Mutating a nanobody against an Ig-like domain-containing protein

The target was an Ig-like domain-containing protein: MATASNEFKLIRPSDGERYNRSAVTLSCRLSPEISAVNMEIRWFKGTDCVCVYKDRHVTEGRGYEGRVSLFTQELERGNVSLQLRDCTRSDEGHYLCQVTDGDRTEEITVEMICKCS

The starting binder, a nanobody numbered sequentially rather than by an antibody scheme: DVQLVESGGGLVQPGGSLRLSCAASGFTSDIIIMSWFRQAPGKEREFIGAISVSLGKTYYAVSEKGRFTISRDNSKNTLYLQMNSLRPEDTAVYYCAALALYEEGGRFVGEAYWGQGTLVTVSS

The two are predicted to dock like this:
């Protein structure tokens, strides 16, 4: 059964971010909570492509190999958040979360601030 | 070959306004985001904001919200930055950037293009 592709927005939960040396989560969720399993999910930072999910396959961006992942078991509940591991201060900045379902694309920005735990 | 050329920089008094332009040539359908950055003397280059090419939606750095407006003229392939209520701390070289995303062998490859910059000086 096809999900209605034009009935969602992206949100960044206000207190969902945390940072430590092992990982940080950049929060991005669909609202309402509909499945993103068949959607295209793209994460960018400035001039970098960080991570792309398409056709149920994750492609890690150049320079991010081994350091990025999505919560694929959570995609069915609309959680398209990015996990970034081994973060340094050079990873700080604005990231763009972009989600496409059919002809509809939604996007928000997420600011990442690197702090040692 | 995508080329980006900024213009419209110059000297302006505090409280004034300035409109920067970025003319893109060699544009392809693979450009997905166009952005403005700036770099003040002795500082790191900082993101100002961006526009999604396909959606026309704009996004701004949290700190720049409210004074700067990004727009794009698709017919002329030109990106604009309208800056209002300028302050001496806005003095910087302003750069236009574009991000292309290509599919290659079942993967995505991102490529960035940068202009040479235009200087904005805010001073009495």
């Amino acid at each position: 059964m096809a999900t209605a592709s034009n009935e969602f927005k992206l949100i960044r939960p206000s207190d969902g971010e945390r940072y430590n040396r092992s990982a940080v989560t950049l929060s991005c969720r669909l609202s309402p909570e509909i499945s993103a399993v068949n959607m295209e999910i793209r994460w960018f930072k400035g001039t970098d492509c960080v991570c792309v999910y398409k056709d149920r396959h994750v492609t890690e961006g150049r320079g991010y190999e081994g350091r990025v992942s999505l919560f694929t078991q959570e995609l069915e509940r609309g959680n398209v958040s990015l996990q970034l591991r081994d973060c340094t201060r050079s990873d700080e900045g604005h990231y763009l979360c972009q989600v496409t379902d059919g002809d509809r694309t939604e996007e928000i920005t997420v600011e990442m601030i690197c702090k040692c735990s | 070959d995508v080329q980006l050329v900024e213009s419209g920089g110059g000297l302006v008094q505090p409280g004034g306004s300035l409109r920067l332009s970025c003319a893109a040539s060699g544009f392809t359908s693979d450009i997905i985001i166009m952005s403005w950055f700036r770099q003040a003397p002795g500082k790191e280059r900082e993101f100002i904001g961006a526009i999604s090419v396909s959606l026309g939606k704009t996004y701004y750095a949290v700190s720049e919200k409210g004074r700067f407006t990004i727009s794009r003229d698709n017919s002329k392939n030109t990106l604009y930055l309208q800056m209002n209520s300028l302050r001496p701390e806005d003095t910087a070289v302003y750069y236009c950037a574009a991000l292309a995303l290509y599919e290659e062998g079942g993967r995505f490859v991102g490529e960035a293009y940068w202009g040479q910059g235009t200087l904005v000086t805010v001073s009495s």

Nothing here was measured experimentally; all structures and binding effects are computational predictions.

Round 1 made the mutation V109L in the binder's CDR3, and the variant was predicted to bind about as well as the starting design, which remained the current lead. The valine had only grazed target R62, and leucine found no lasting partner. A salt bridge from binder K57 to target E106 disappeared amid small shifts in packing, with no apparent net cost.

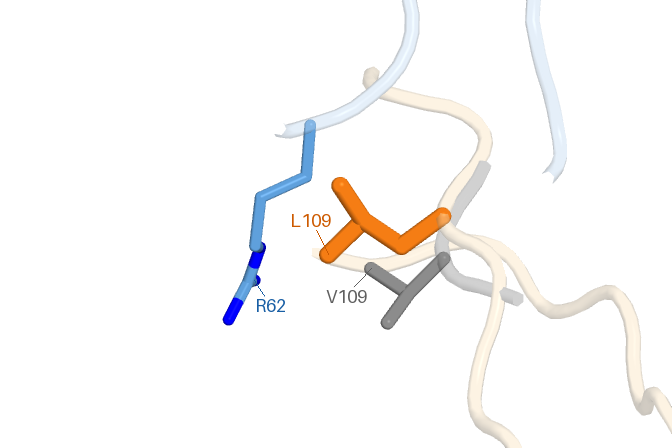
V109L near target R62, with the old side chain gray, the new one orange and the target blue. Throughout, dashed lines are the polar contacts of just the one model drawn; the description keeps to bonds found in a majority of the models.

After A112T in CDR3, the round 2 binder was expected to hold the target more loosely than the current lead did. Alanine had rested against target T47, but the variant could not be placed reliably. Threonine's polar hydroxyl may have been unwelcome there, though no contacts were available to confirm this. The mutation was dropped.

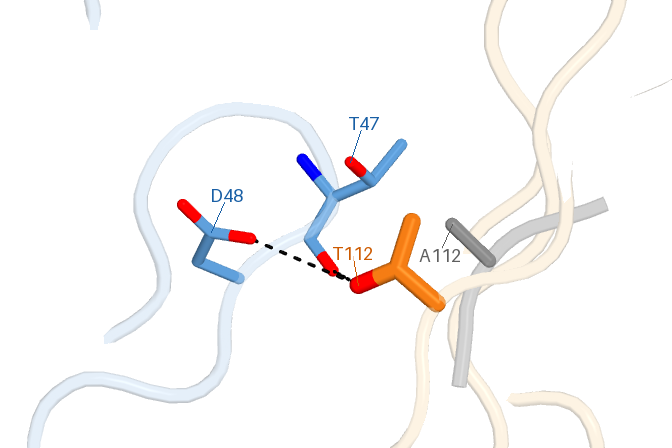
A112T beside target T47 and D48.

Round 3 changed CDR3 by R107V and F108G together, and predicted binding suffered, so neither was kept. Binder R107 had leaned on target T59, while F108 had covered target V52 and K54. The variant's position was uncertain. Lost packing or a more flexible loop could have been responsible, and the two mutations could not be judged separately.

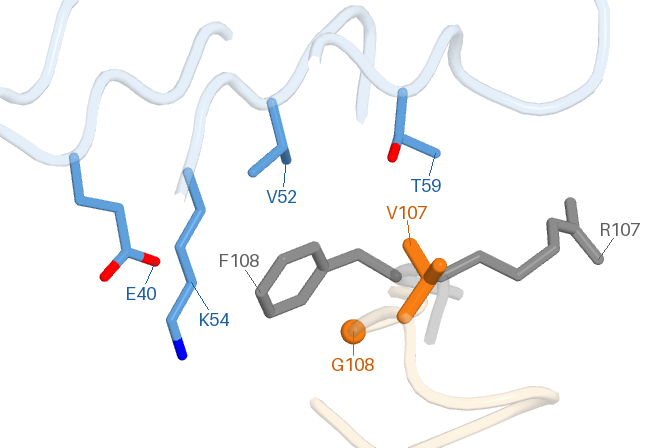
R107V and F108G laid onto the earlier design's pose, near target E40, V52, K54 and T59.

In round 4, grafting I33G in CDR1 and K57E in CDR2 onto the current lead greatly loosened its modelled grip, and both were discarded. No dependable pose emerged. Glycine removed the side chain that had touched target F44, and glutamate put a negative charge where lysine had paired with target E106. Either change could plausibly have hurt.

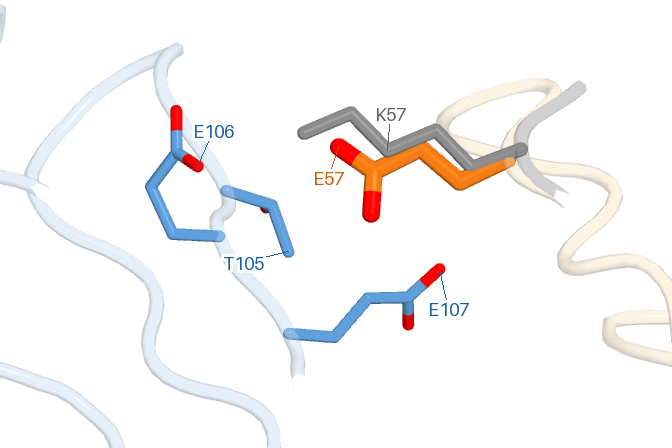
K57E laid onto the earlier design's pose, near target T105, E106 and E107.

Judged against the current lead, round 5's A112V variant had a firmer predicted hold, and it became the new lead. Valine, like alanine, sat against target T47. Elsewhere, binder S35 gained a hydrogen bond to that threonine and binder S54 gained one to target E107, while binder W114 lost its packing and binder K57 its salt bridge. Valine resembles threonine in shape but has a methyl in place of the hydroxyl, so the contrast with round 2 suggested a preference for nonpolar bulk.

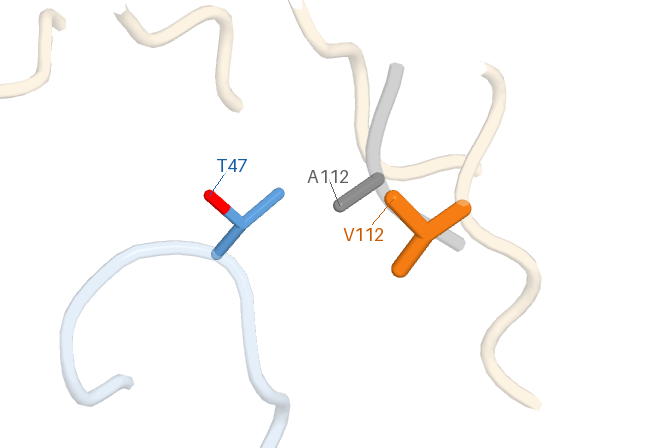
A112V beside target T47.

Relative to the current lead, round 6's L55T in CDR2 was predicted to bind worse and was set aside. Leucine had lain across target T105, E106 and E107. Threonine added a hydrogen bond to E107 but no longer reached E106, and binder S54 lost its own bond to target E107. The new bond apparently did not repay those losses.

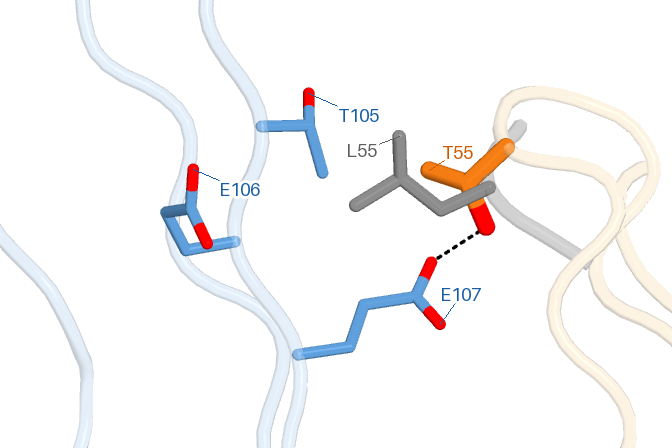
L55T beside target T105, E106 and E107.

After K57T in CDR2, the round 7 binder held the target far more tightly in the predictions and became the current lead. Lysine had stretched over target L96, E107, I108 and T109. Threonine kept the packing against L96 and E107 and added two hydrogen bonds to E107, one involving backbone. A short polar residue seemed to suit this target strand better than a long, flexible one.

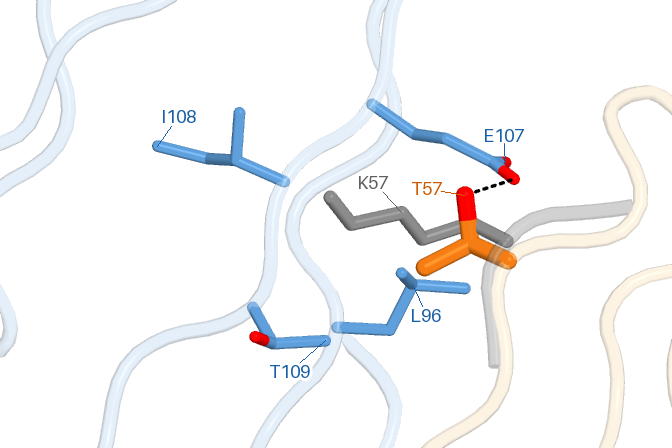
K57T with target L96, E107, I108 and T109.

Round 8 introduced F108L in CDR3, with no net effect on computed binding, and the lead stood. Leucine preserved the ring's contacts with target V52 and K54 and also reached E40, while binder L55 and L101 each lost a contact. An aromatic ring appeared unnecessary here.

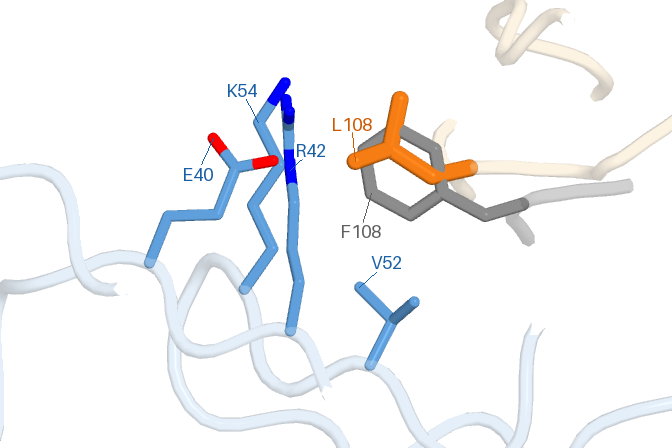
F108L with target E40, R42, V52 and K54.

Putting L99N into the current lead's CDR3 in round 9 sharply weakened its predicted grip, so leucine stayed. It had nestled among target F44, T47 and C49. Asparagine kept only T47, hydrogen bonding to its backbone, and binder S35 and V112 both lost their hold on that residue. A polar amide was probably a poor match for this largely nonpolar patch.

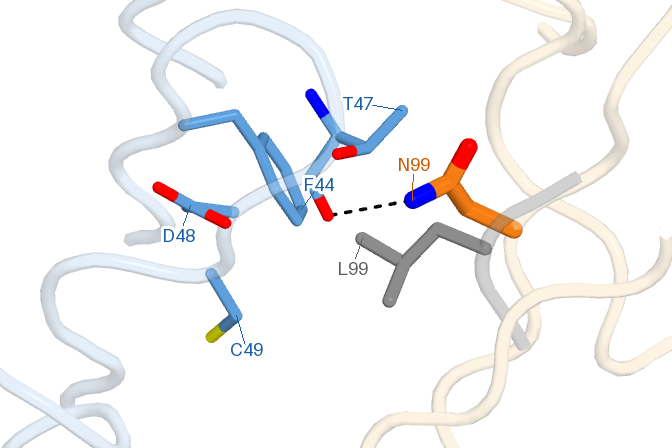
L99N among target F44, T47, D48 and C49.

Round 10 combined I32P in CDR1 with L99A in CDR3, giving a modelled hold neither firmer nor looser than the current lead's. Proline touched target F44 as isoleucine had, and binder D30 gained a salt bridge to target R42. Alanine retained target T47 but lost F44 and C49. A gain and a loss may have cancelled, although the pair alone could not show that. Neither mutation was carried forward from this round.

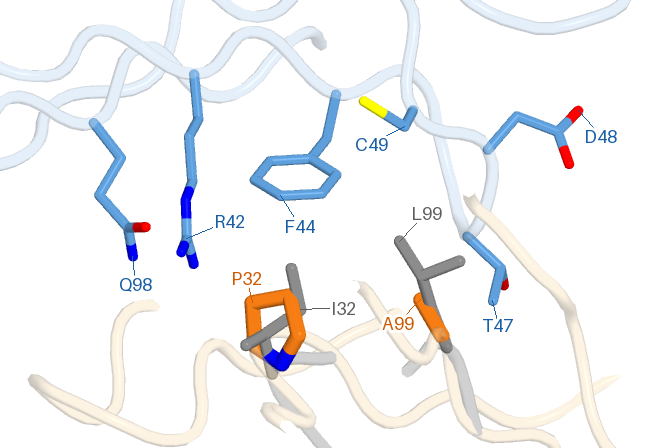
I32P and L99A with target R42, F44, T47 and C49.

With A98S in CDR3, the round 11 variant was expected to bind much like the current lead and was not adopted. Both alanine and serine merely brushed target T47, so the added hydroxyl seemingly had little to do. A new contact between binder F108 and target T59 brought no evident benefit.

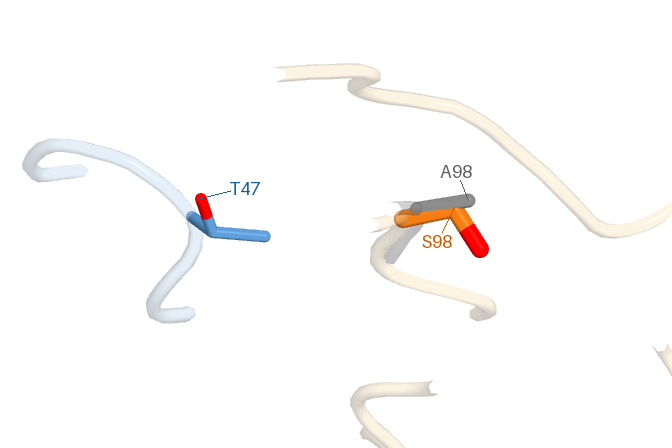
A98S near target T47.

After I32P in CDR1 and S54A in CDR2, the round 12 binder was predicted to hold on more tightly, and it became the current lead. Proline again preserved the contact with target F44, and the salt bridge from binder D30 to target R42 reappeared. Alanine gave up serine's hydrogen bonds to target Q98 and E107. Binder I33 also reached target T47, and binder F108 gained a backbone hydrogen bond to target T59. This round alone could not apportion the credit.

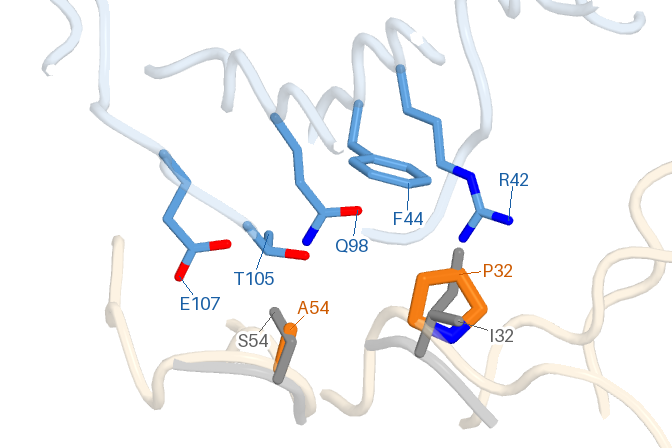
I32P and S54A with target R42, F44, Q98, T105 and E107.

Round 13 altered CDR1 by S29G, and computed binding was essentially unchanged, so serine was retained. Neither residue made lasting contact with the target, which probably explained the indifference.

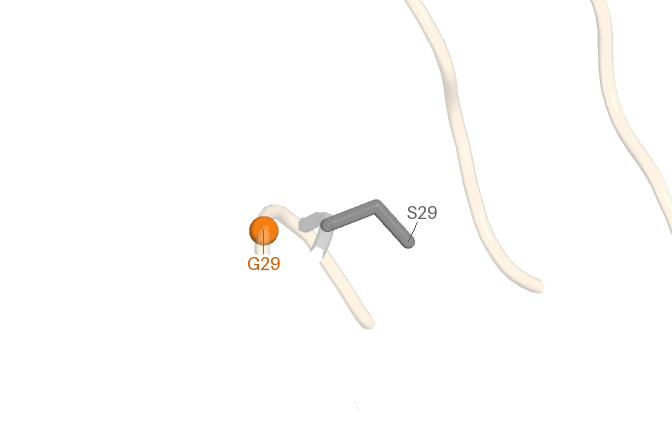
S29G, with no target residue close enough to be drawn.

Grafting F108A onto the current lead in round 14 left its predicted grip about the same, and the lead was kept. Phenylalanine had touched target V52, K54 and T59, with a backbone hydrogen bond to the last, whereas alanine touched only V52. Those extra contacts evidently added little, which also made loss of the ring alone an unlikely explanation for round 3.

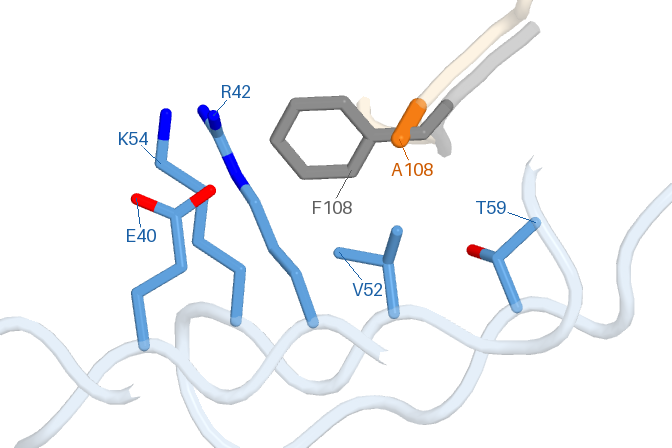
F108A with target V52, K54 and T59.

Judged against the current lead, round 15's T57S variant had a similar modelled hold and did not replace it. Serine lost threonine's packing against target L96 but preserved both hydrogen bonds to target E107. This suggested that the bonds mattered more than the methyl group at this CDR2 position.

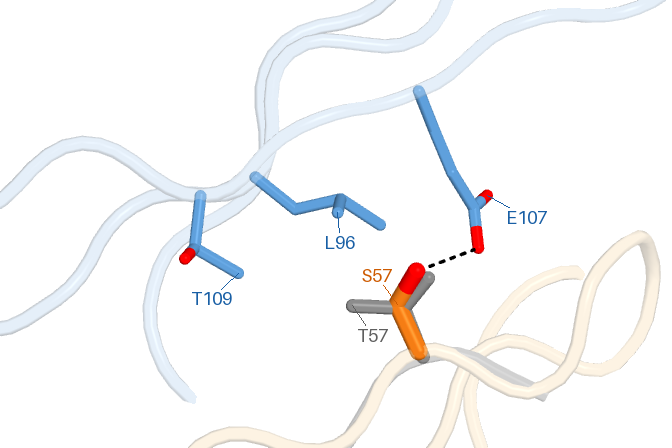
T57S with target L96, E107 and T109.

Round 16's Y59K, also in CDR2, was predicted to bind far worse than the current lead and was rejected. Tyrosine had spanned target G46, H94, L96 and T109 and hydrogen bonded to the G46 backbone. Lysine engaged only target H94, through packing and a hydrogen bond. A thin, charged chain apparently could not replace a broad ring that bridged a loop and neighboring strands.

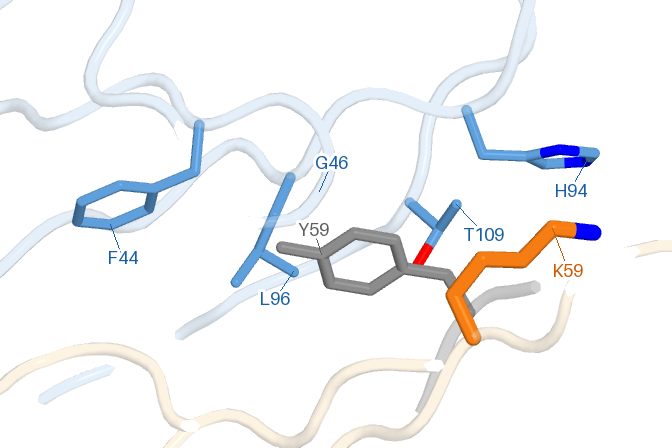
Y59K with target G46, H94, L96 and T109.

After A54M in CDR2 and R107S in CDR3, the round 17 binder was expected to hold on about as tightly as the current lead, which stayed in place. Both old residues had only skimmed the target. Methionine now lay against target T105 and serine hydrogen bonded to target H57, but these new contacts did not translate into a gain.

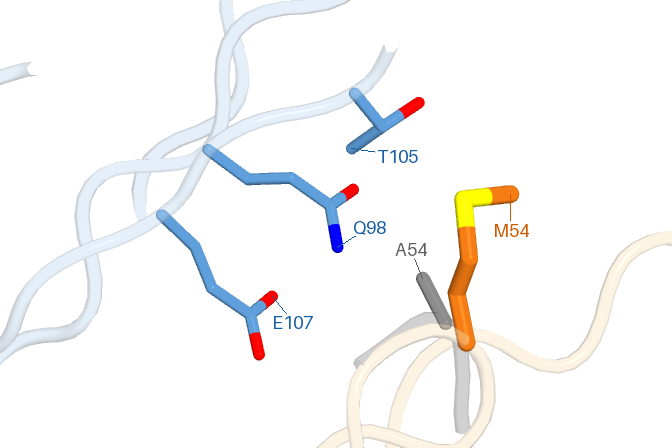
A54M near target Q98, T105 and E107.

Round 18 restored the CDR2 serine by A54S, with no net effect on predicted binding, so alanine remained. Serine hydrogen bonded to target Q98, which alanine had scarcely reached. Because this variant still carried P32, the result pointed to I32P as the likelier source of the gain in round 12.

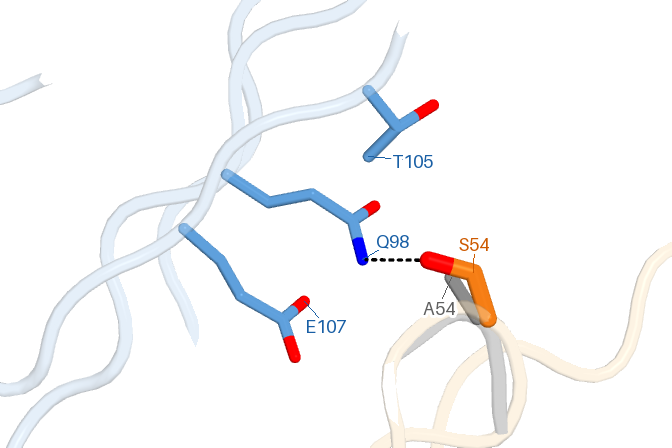
A54S near target Q98, T105 and E107.

The best design overall came from round 12. It carried I32P, S54A, K57T and A112V, had a confidently modelled interface, and was predicted to bind far better than the start.

Its sequence was: DVQLVESGGGLVQPGGSLRLSCAASGFTSDIPIMSWFRQAPGKEREFIGAISVALGTTYYAVSEKGRFTISRDNSKNTLYLQMNSLRPEDTAVYYCAALALYEEGGRFVGEVYWGQGTLVTVSS

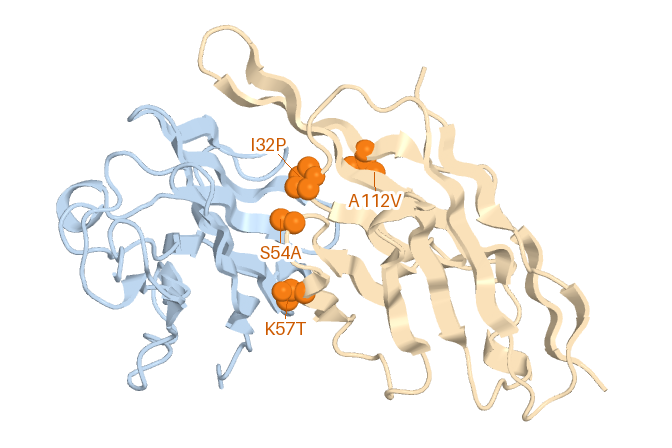
The final complex, with the target pale blue, the binder pale orange and side chains that differ from the start as orange spheres.

The predictions favored a binder that covered the target patch of F44, T47 and C49 with nonpolar side chains. Binder L99 and V112 served there, alongside P32, I33 and L101, and proline at 32 came with a salt bridge from binder D30 to target R42. Along the target strand around E107, they favored a short hydroxyl-bearing residue at binder position 57, either threonine or serine, and leucine over threonine at 55. At binder position 59, they strongly favored tyrosine, which linked target G46 with H94, L96 and T109, over lysine.

The changes to avoid were polar replacements at binder positions 55, 99 and 112, lysine at 59, and the pairs I33G with K57E and R107V with F108G. Binder positions 29, 54, 98, 108 and 109 tolerated the single mutations tried. An extra hydrogen bond was no guarantee of tighter predicted binding, especially when it came at the expense of nonpolar packing.